The target is a putative response regulator receiver (CheY-like protein).

Target sequence: MSSQPFARRSILIVEDEYFLADDFAAAFRRLGADVIGPMCDIDEAQVLLRSGQPVDAAVLDINVRTEMIFPVARMLRERNIPFVFTTGYDKASILPEFADVPHWEKPVDVMSVANVLATMVGAR

Starting nanobody, numbered sequentially: EVQLVESGGGLVKPGGSLRLSCAASGFTFSVKGLAWFRQAPGKEREFVSAISLINKTYYADSVKGRFTISRDNAKNSLYLQMNSLRAEDTAVYYCAAGTPFGFSYKKPEDLQYWGQGTLVTVSS

Modelled complex:
């Protein structure tokens, strides 16, 4: 029942579509989050995660600038950080190891994505 | 304590050059996106240039080809080389740091830390 389900939480957004990335950032900020990103580069996300920067949850685009997000997804899973996927119009297959991860095909309702992620953060 | 301290501002003739520096402390410099903004009298603070934690660079159209951003992680320093200066470049220049950048435009709200500014005056 929290109107601020992400208060004091850091939410990583990796998305290469400018307007969608901006919509996600605005939605998570409205819900109380500190937004990390939006990032459009998988190497930056990996450097950030290796740094030990606190991240509480993430929204990951599967295909970012011709590269697949799965190395980032593995890093998050190893740290028990909840995350969800979005997929683009070019459709990329989700690896079987991530078949349990919630995902949305674009175009997406950013509030629907945020609400699901909120339940995953709250279940911890 | 986080500090960003700009230096290198001053009075210069049109067509001249200046190099701005920003010394940073109190945070992990290598994992932050870094930017220069400027504010002319009576105007809103505007984006000038940014550099990602993997050294990707971004420029406002008005400064492309004249300004060069760089970072030195070993010295915790950010630089802006300004060449071919024009009267419209007159402004207070601010160093800023925050969440890593993913896009060519950076919003001030994405930047957590700001310096006090250094004045650049371009006048004949």
């Amino acid at each position: 029942m929290s109107s601020q389900p992400f208060a004091r939480r850091s939410i990583l957004i990796v998305e290469d579509e400018y307007f969608l990335a901006d919509d996600f950032a605005a939605a998570f900020r409205r819900l109380g989050a500190d937004v990390i990103g939006p990032m459009c580069d998988i190497d930056e996300a990996q450097v950030l995660l290796r740094s030990g920067q606190p991240v509480d949850a993430a929204v990951l685009d599967i295909n970012v600038r011709t590269e697949m997000i799965f190395p980032v997804a593995r890093m998050l899973r190893e740290r028990n950080i909840p995350f969800v996927f979005t997929t683009g119009y070019d459709k990329a297959s989700i690896l079987p190891e991530f078949a349990d991860v919630p995902h949305w095909e674009k175009p997406v309702d950013v509030m629907s994505v945020a609400n699901v992620l909120a339940t995953m953060v709250g279940a911890r | 304590e986080v500090q960003l301290v700009e230096s290198g501002g001053g009075l210069v003739k049109p067509g001249g050059s200046l190099r701005l520096s920003c010394a940073a402390s109190g945070f992990t410099f290598s994992v932050k996106g870094l930017a220069w903004f400027r504010q002319a009298p009576g105007k809103e603070r505007e984006f000038v240039s940014a550099i990602s934690l993997i050294n990707k660079t971004y420029y406002a159209d008005s400064v492309k080809g004249r300004f060069t951003i760089s970072r030195d992680n070993a010295k915790n320093s950010l630089y802006l080389q300004m060449n071919s200066l024009r009267a419209e470049d007159t402004a207070v220049y601010y160093c800023a740091a925050g969440t890593p950048f993913g896009f060519s435009y950076k919003k001030p709200e994405d930047l957590q830390y700001w310096g006090q500014g250094t004045l650049v005056t371009v006048s004949s």

All structures and outcomes described here are a model's predictions, plausible but not confirmed by measurement.

The first step makes S52L in CDR2 and K107N in CDR3. In the starting nanobody, Ser52 hydrogen-bonds to the target's Glu44, and Lys107 forms a salt bridge with its Asp22. The variant scores below the start and has no reliable pose. Leucine cannot make serine's hydrogen bond and asparagine has no charge, so either loss could be responsible.

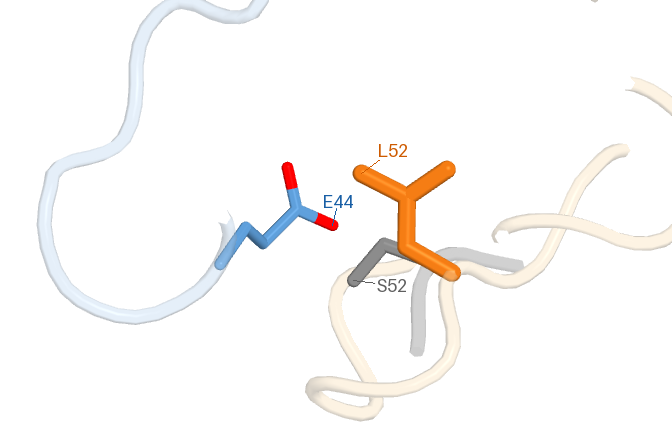
S52L beside target Glu44, with the old side chain in gray, the new one in orange and the target in blue. The close-ups each come from a single predicted structure, whose polar contacts are dashed; the text counts only contacts that most of the models share.

The next step pairs V31T in CDR1 with S104G in CDR3. Val31 grazes target Leu48 and Ser51, while Ser104 has no lasting contact. The result scores about level with the start, which remains the current lead. Thr31 only brushes target Ser51, and the bond from binder Ser52 to target Glu44 disappears without an evident net cost.

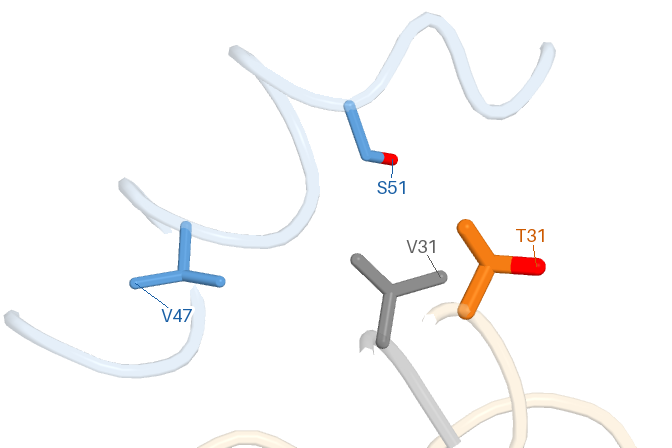
V31T near target Val47 and Ser51.

P100L and F103L put two leucines into CDR3. Pro100 rests against target Met39, and Phe103 sits among target Asp16, Glu17, Tyr18, Ala21, Pro38 and Cys40. This pair scores below the current lead, and its placement is uncertain. Leucine may cover that broad patch less well than an aromatic ring, though removing proline could also loosen the loop.

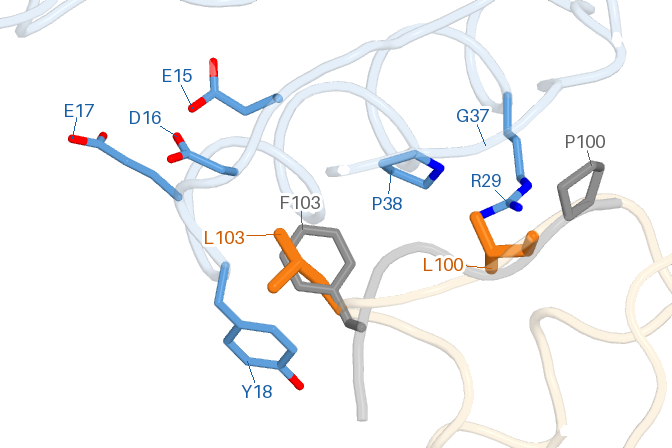
P100L and F103L with target residues including Asp16, Tyr18 and Pro38.

V31Y and T99L enlarge two lightly engaged residues: Val31, beside target Leu48 and Ser51, and CDR3's Thr99, which skims target Val35, Ile36 and Gly37. The design scores below the current lead. No dependable pose emerges, so crowding by either larger side chain is only a possible explanation.

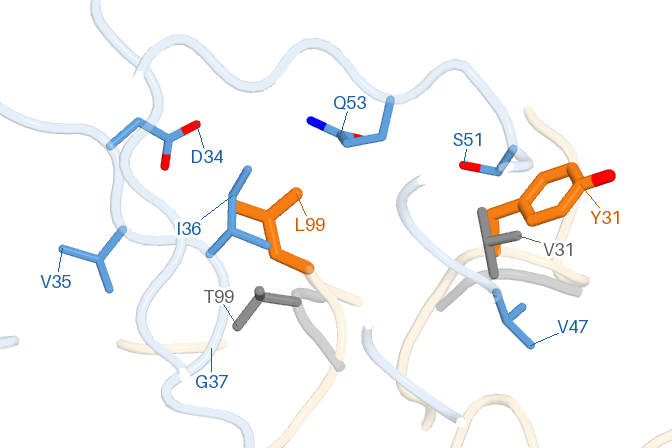
V31Y and T99L with target residues including Val35, Ile36, Ser51 and Gln53.

T99N and P100V change neighbors in CDR3, where Thr99 lies loosely along the target strand ending at Ile36 and Pro100 leans on target Met39. This variant scores above the start and becomes the current lead. Asn99 makes a backbone-to-backbone hydrogen bond with target Gly37, which Val100 just reaches. Binder Leu53 gains packing against target Leu48, and binder Phe101 against target Glu44, while Ser52 loses its hydrogen bond. Since the new bond uses main-chain atoms, the benefit may come from a better-seated loop, though neither substitution can be credited alone.

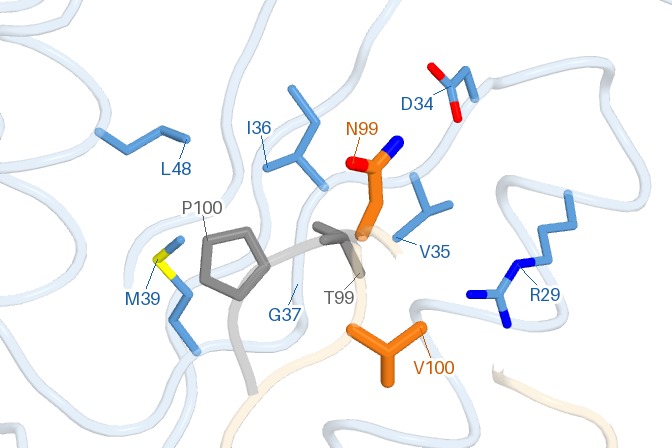
T99N and P100V with target residues including Ile36, Gly37 and Met39.

In CDR2, I54H and K56R come next. Ile54 lies against target Asp43 and Glu44, and Lys56 pairs with target Asp41 while sitting near the target's like-charged Arg65. The combination scores far below the current lead and cannot be placed with confidence. Histidine may fit poorly where a branched hydrocarbon sat, or the bulkier arginine may worsen repulsion from Arg65.

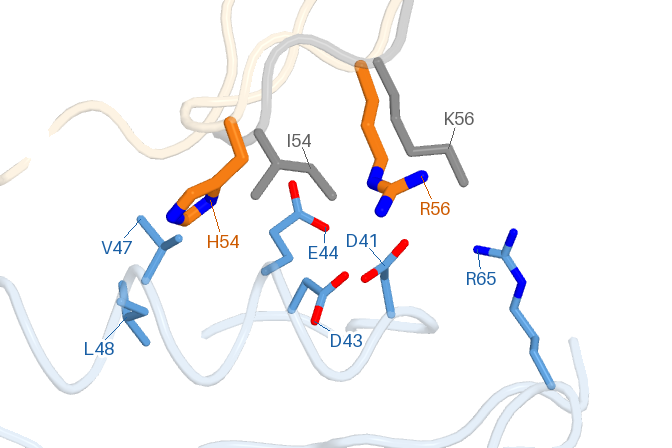
I54H and K56R with target residues including Asp41, Asp43, Glu44 and Arg65.

V31T returns, this time with S52G. Val31 lightly touches target Leu48, Ser51 and Gln53, and Ser52 now only grazes target Glu44. Together they score above the current lead, and both are carried forward. Thr31 hydrogen-bonds to Gln53, plausibly through the hydroxyl that valine lacks, while Gly52 stays in marginal contact with Glu44. V31T brought no gain in its earlier pairing, so the benefit may depend on the room glycine leaves or on the altered CDR3.

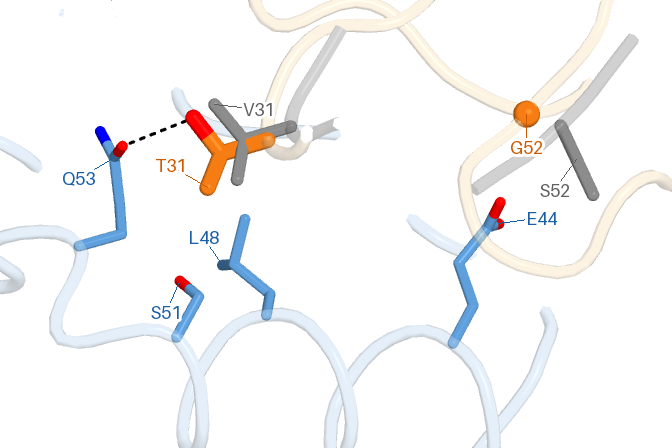
V31T and S52G with target Glu44, Leu48, Ser51 and Gln53.

The following step combines L53D in CDR2 with F103G in CDR3. Leu53 nestles against Glu44, Val47 and Leu48 on a target helix, with a backbone hydrogen bond to Glu44. Phe103 contacts target Asp16, Tyr18, Ala21 and Cys40. The variant scores far below the current lead, with no trustworthy pose. Aspartate would bring negative charge to a partly hydrophobic surface beside a glutamate, and glycine removes the ring altogether, so both are plausible causes.

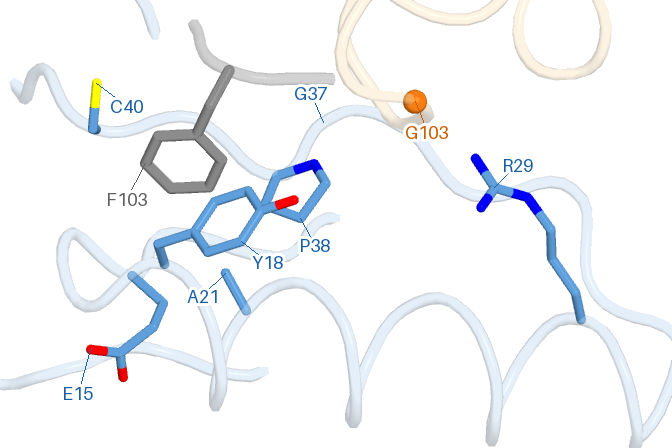
F103G with target residues including Tyr18, Ala21 and Cys40.

I54Y and V100T alter Ile54, which contacts target Asp41, Asp43, Glu44 and Val47, and Val100, which scarcely reaches target Gly37. This design also scores far below the current lead, and its position on the target is unresolved. Tyrosine may be too large for the space against the helix, although an effect of the more polar Thr100 cannot be excluded.

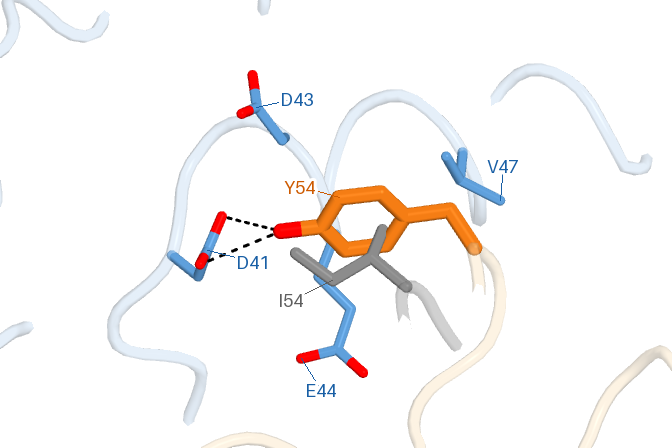
I54Y with target Asp41, Asp43, Glu44 and Val47.

Y105M and L111Y replace two CDR3 residues that have no persistent contact with the target. The pair scores above the current lead and is kept. Neither new residue engages the target steadily, and binder Phe103 loses its contact with target Ala21. The contacts do not explain this gain.

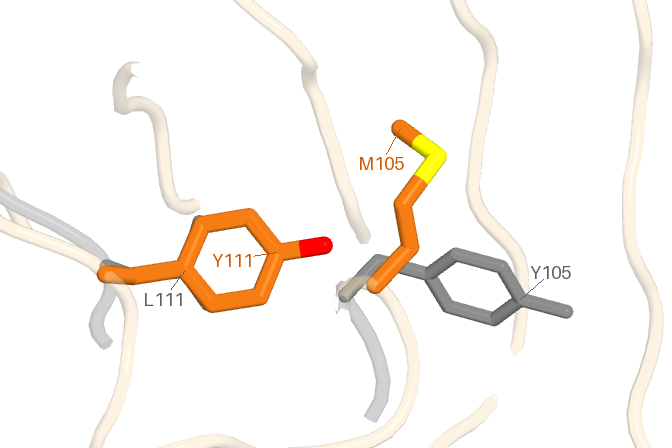
Y105M and L111Y, with no target residue close enough to be drawn.

N99T and K107H follow. Asn99 rests on target Ile36 and shares a backbone bond with target Gly37, while Lys107 still pairs with target Asp22. The result scores below the current lead. Thr99 keeps both contacts and adds a hydrogen bond to the backbone of target Val35, but His107 merely brushes target Tyr18. Binder Phe101 also shifts from target Glu44 to Leu48. The lost salt bridge is the likeliest cost, since histidine is mostly uncharged at neutral pH.

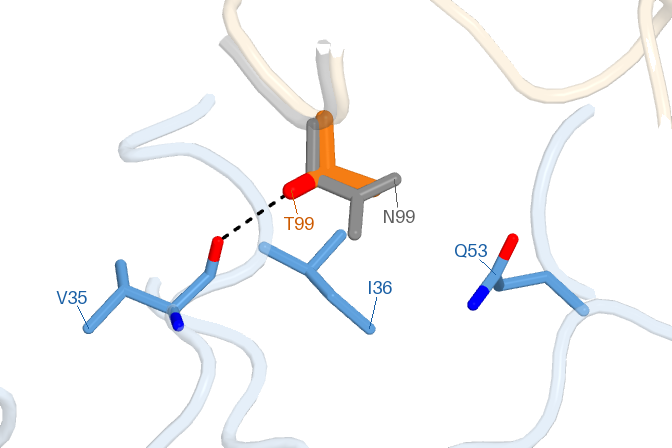
N99T with target Val35, Ile36 and Gln53.

Back in CDR2, G52A adds a methyl group where Gly52 grazes target Glu44, and Y58S removes a ring with no stable target contact. The variant scores below the current lead. Its contacts are essentially unchanged and leave the result unexplained, though either substitution could affect the loop's shape.

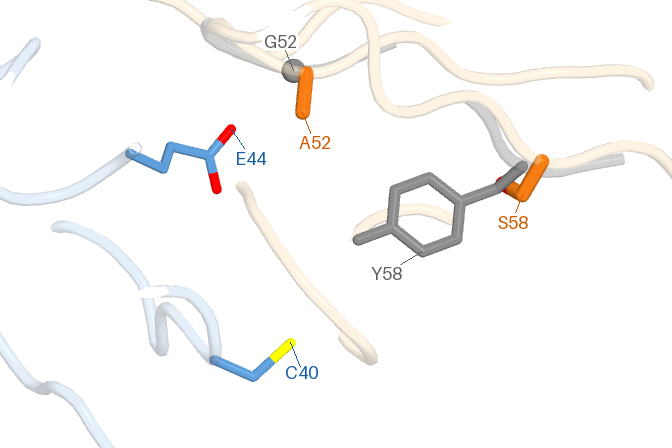
G52A and Y58S with target Cys40 and Glu44.

Another step couples F101K with K107H. In CDR3, Phe101 lies across target Gly37, Met39 and Glu44, and Lys107 holds its salt bridge to target Asp22. This combination scores far below the current lead and yields no convincing pose. The drop is larger than when K107H accompanied N99T, which suggests that lysine cannot replace the ring's packing, even with an acidic residue nearby.

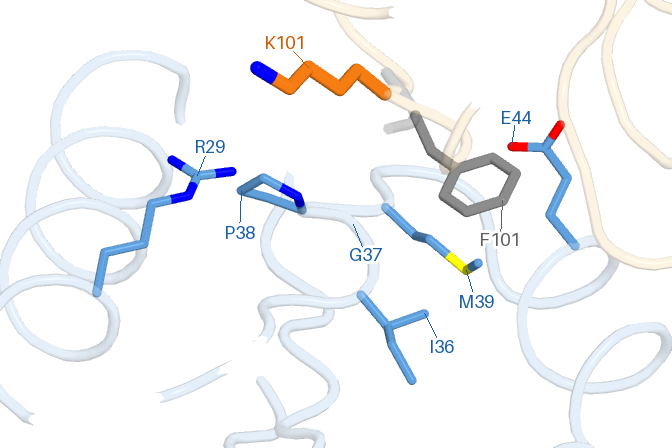
F101K with target residues including Gly37, Met39 and Glu44.

I54N and N99F act on Ile54, packed against target Asp41, Asp43 and Glu44, and on Asn99, engaged with target Ile36 and Gly37. The design scores below the current lead. Phe99 preserves the packing and backbone bond and also reaches target Gln53. Asn54, however, only skims target Asp43 and Val47, and binder Phe101 loses contact with Glu44. Looser packing along the helix is a likely reason.

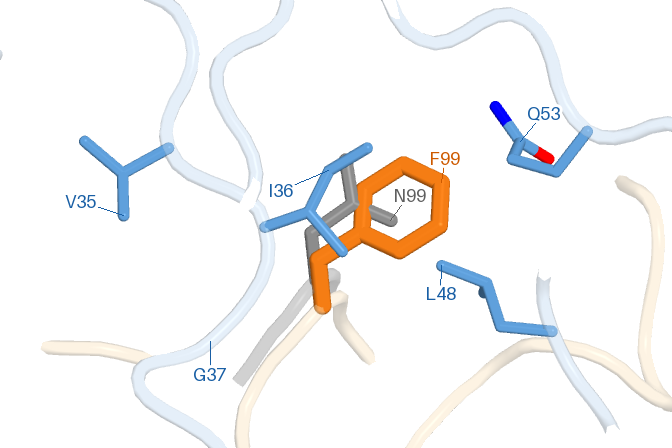
N99F with target residues including Ile36, Gly37 and Gln53.

G52S and F103R change Gly52, in light contact with target Glu44, and Phe103, which lies against target Asp16 and Tyr18. The variant scores far below the current lead. Ser52 regains its hydrogen bond to Glu44, but that target residue loses both its bond to the binder's Leu53 backbone and its packing with binder Phe101. Arg103 retains only Tyr18. The serine bond may displace more useful contacts, and arginine may fit this patch less well than phenylalanine.

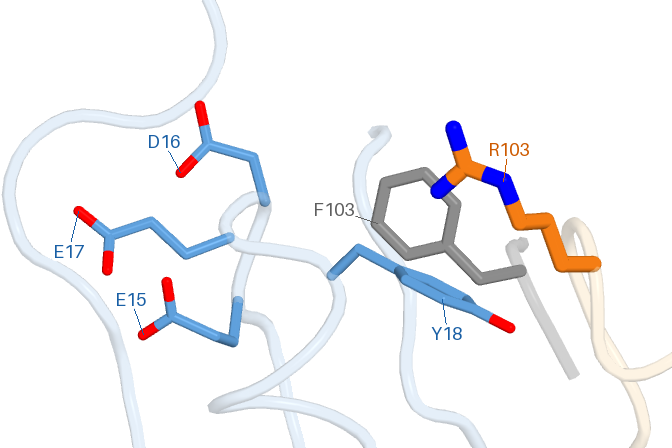
F103R with target Glu15, Asp16, Glu17 and Tyr18.

The best design overall carries V31T, S52G, T99N, P100V, Y105M and L111Y. It scores far above the start, and its interface is predicted with confidence.

Final sequence: EVQLVESGGGLVKPGGSLRLSCAASGFTFSTKGLAWFRQAPGKEREFVSAIGLINKTYYADSVKGRFTISRDNAKNSLYLQMNSLRAEDTAVYYCAAGNVFGFSMKKPEDYQYWGQGTLVTVSS

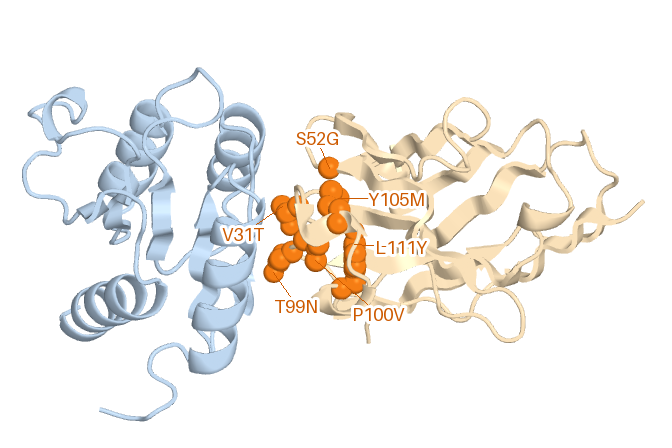
The final complex, with the target in pale blue, the binder in pale orange and side chains that differ from the start as orange spheres.

The predictions favor a binder that brings hydrophobic side chains to this site, despite its many acidic residues. Aliphatic Leu53 and Ile54 cover the target from Asp41 to Leu48. Aromatic Phe101 lies on target Gly37, Met39 and Glu44, and Phe103 on target Asp16 and Tyr18. Polar contacts complete the modelled interface: positive Lys107 pairs with target Asp22, negative Asp110 (never varied) with target Arg29, and small, polar Thr31 with target Gln53. Binder position 99 bonds to target Gly37 through its backbone, a contact that asparagine, threonine and phenylalanine all make when valine follows. Glycine is the preferred residue at binder position 52, and Met105 and Tyr111 are worth keeping together, although their role is unclear.

The predictions argue against charged or smaller replacements for the binder's two interface phenylalanines, an acid at 53, polar or aromatic residues at 54, and loss of the positive charge at 107. Each of these warnings rests on paired substitutions, so individual effects remain inferences. An added hydrogen bond is not expected to improve binding if existing packing or a salt bridge is lost along the way.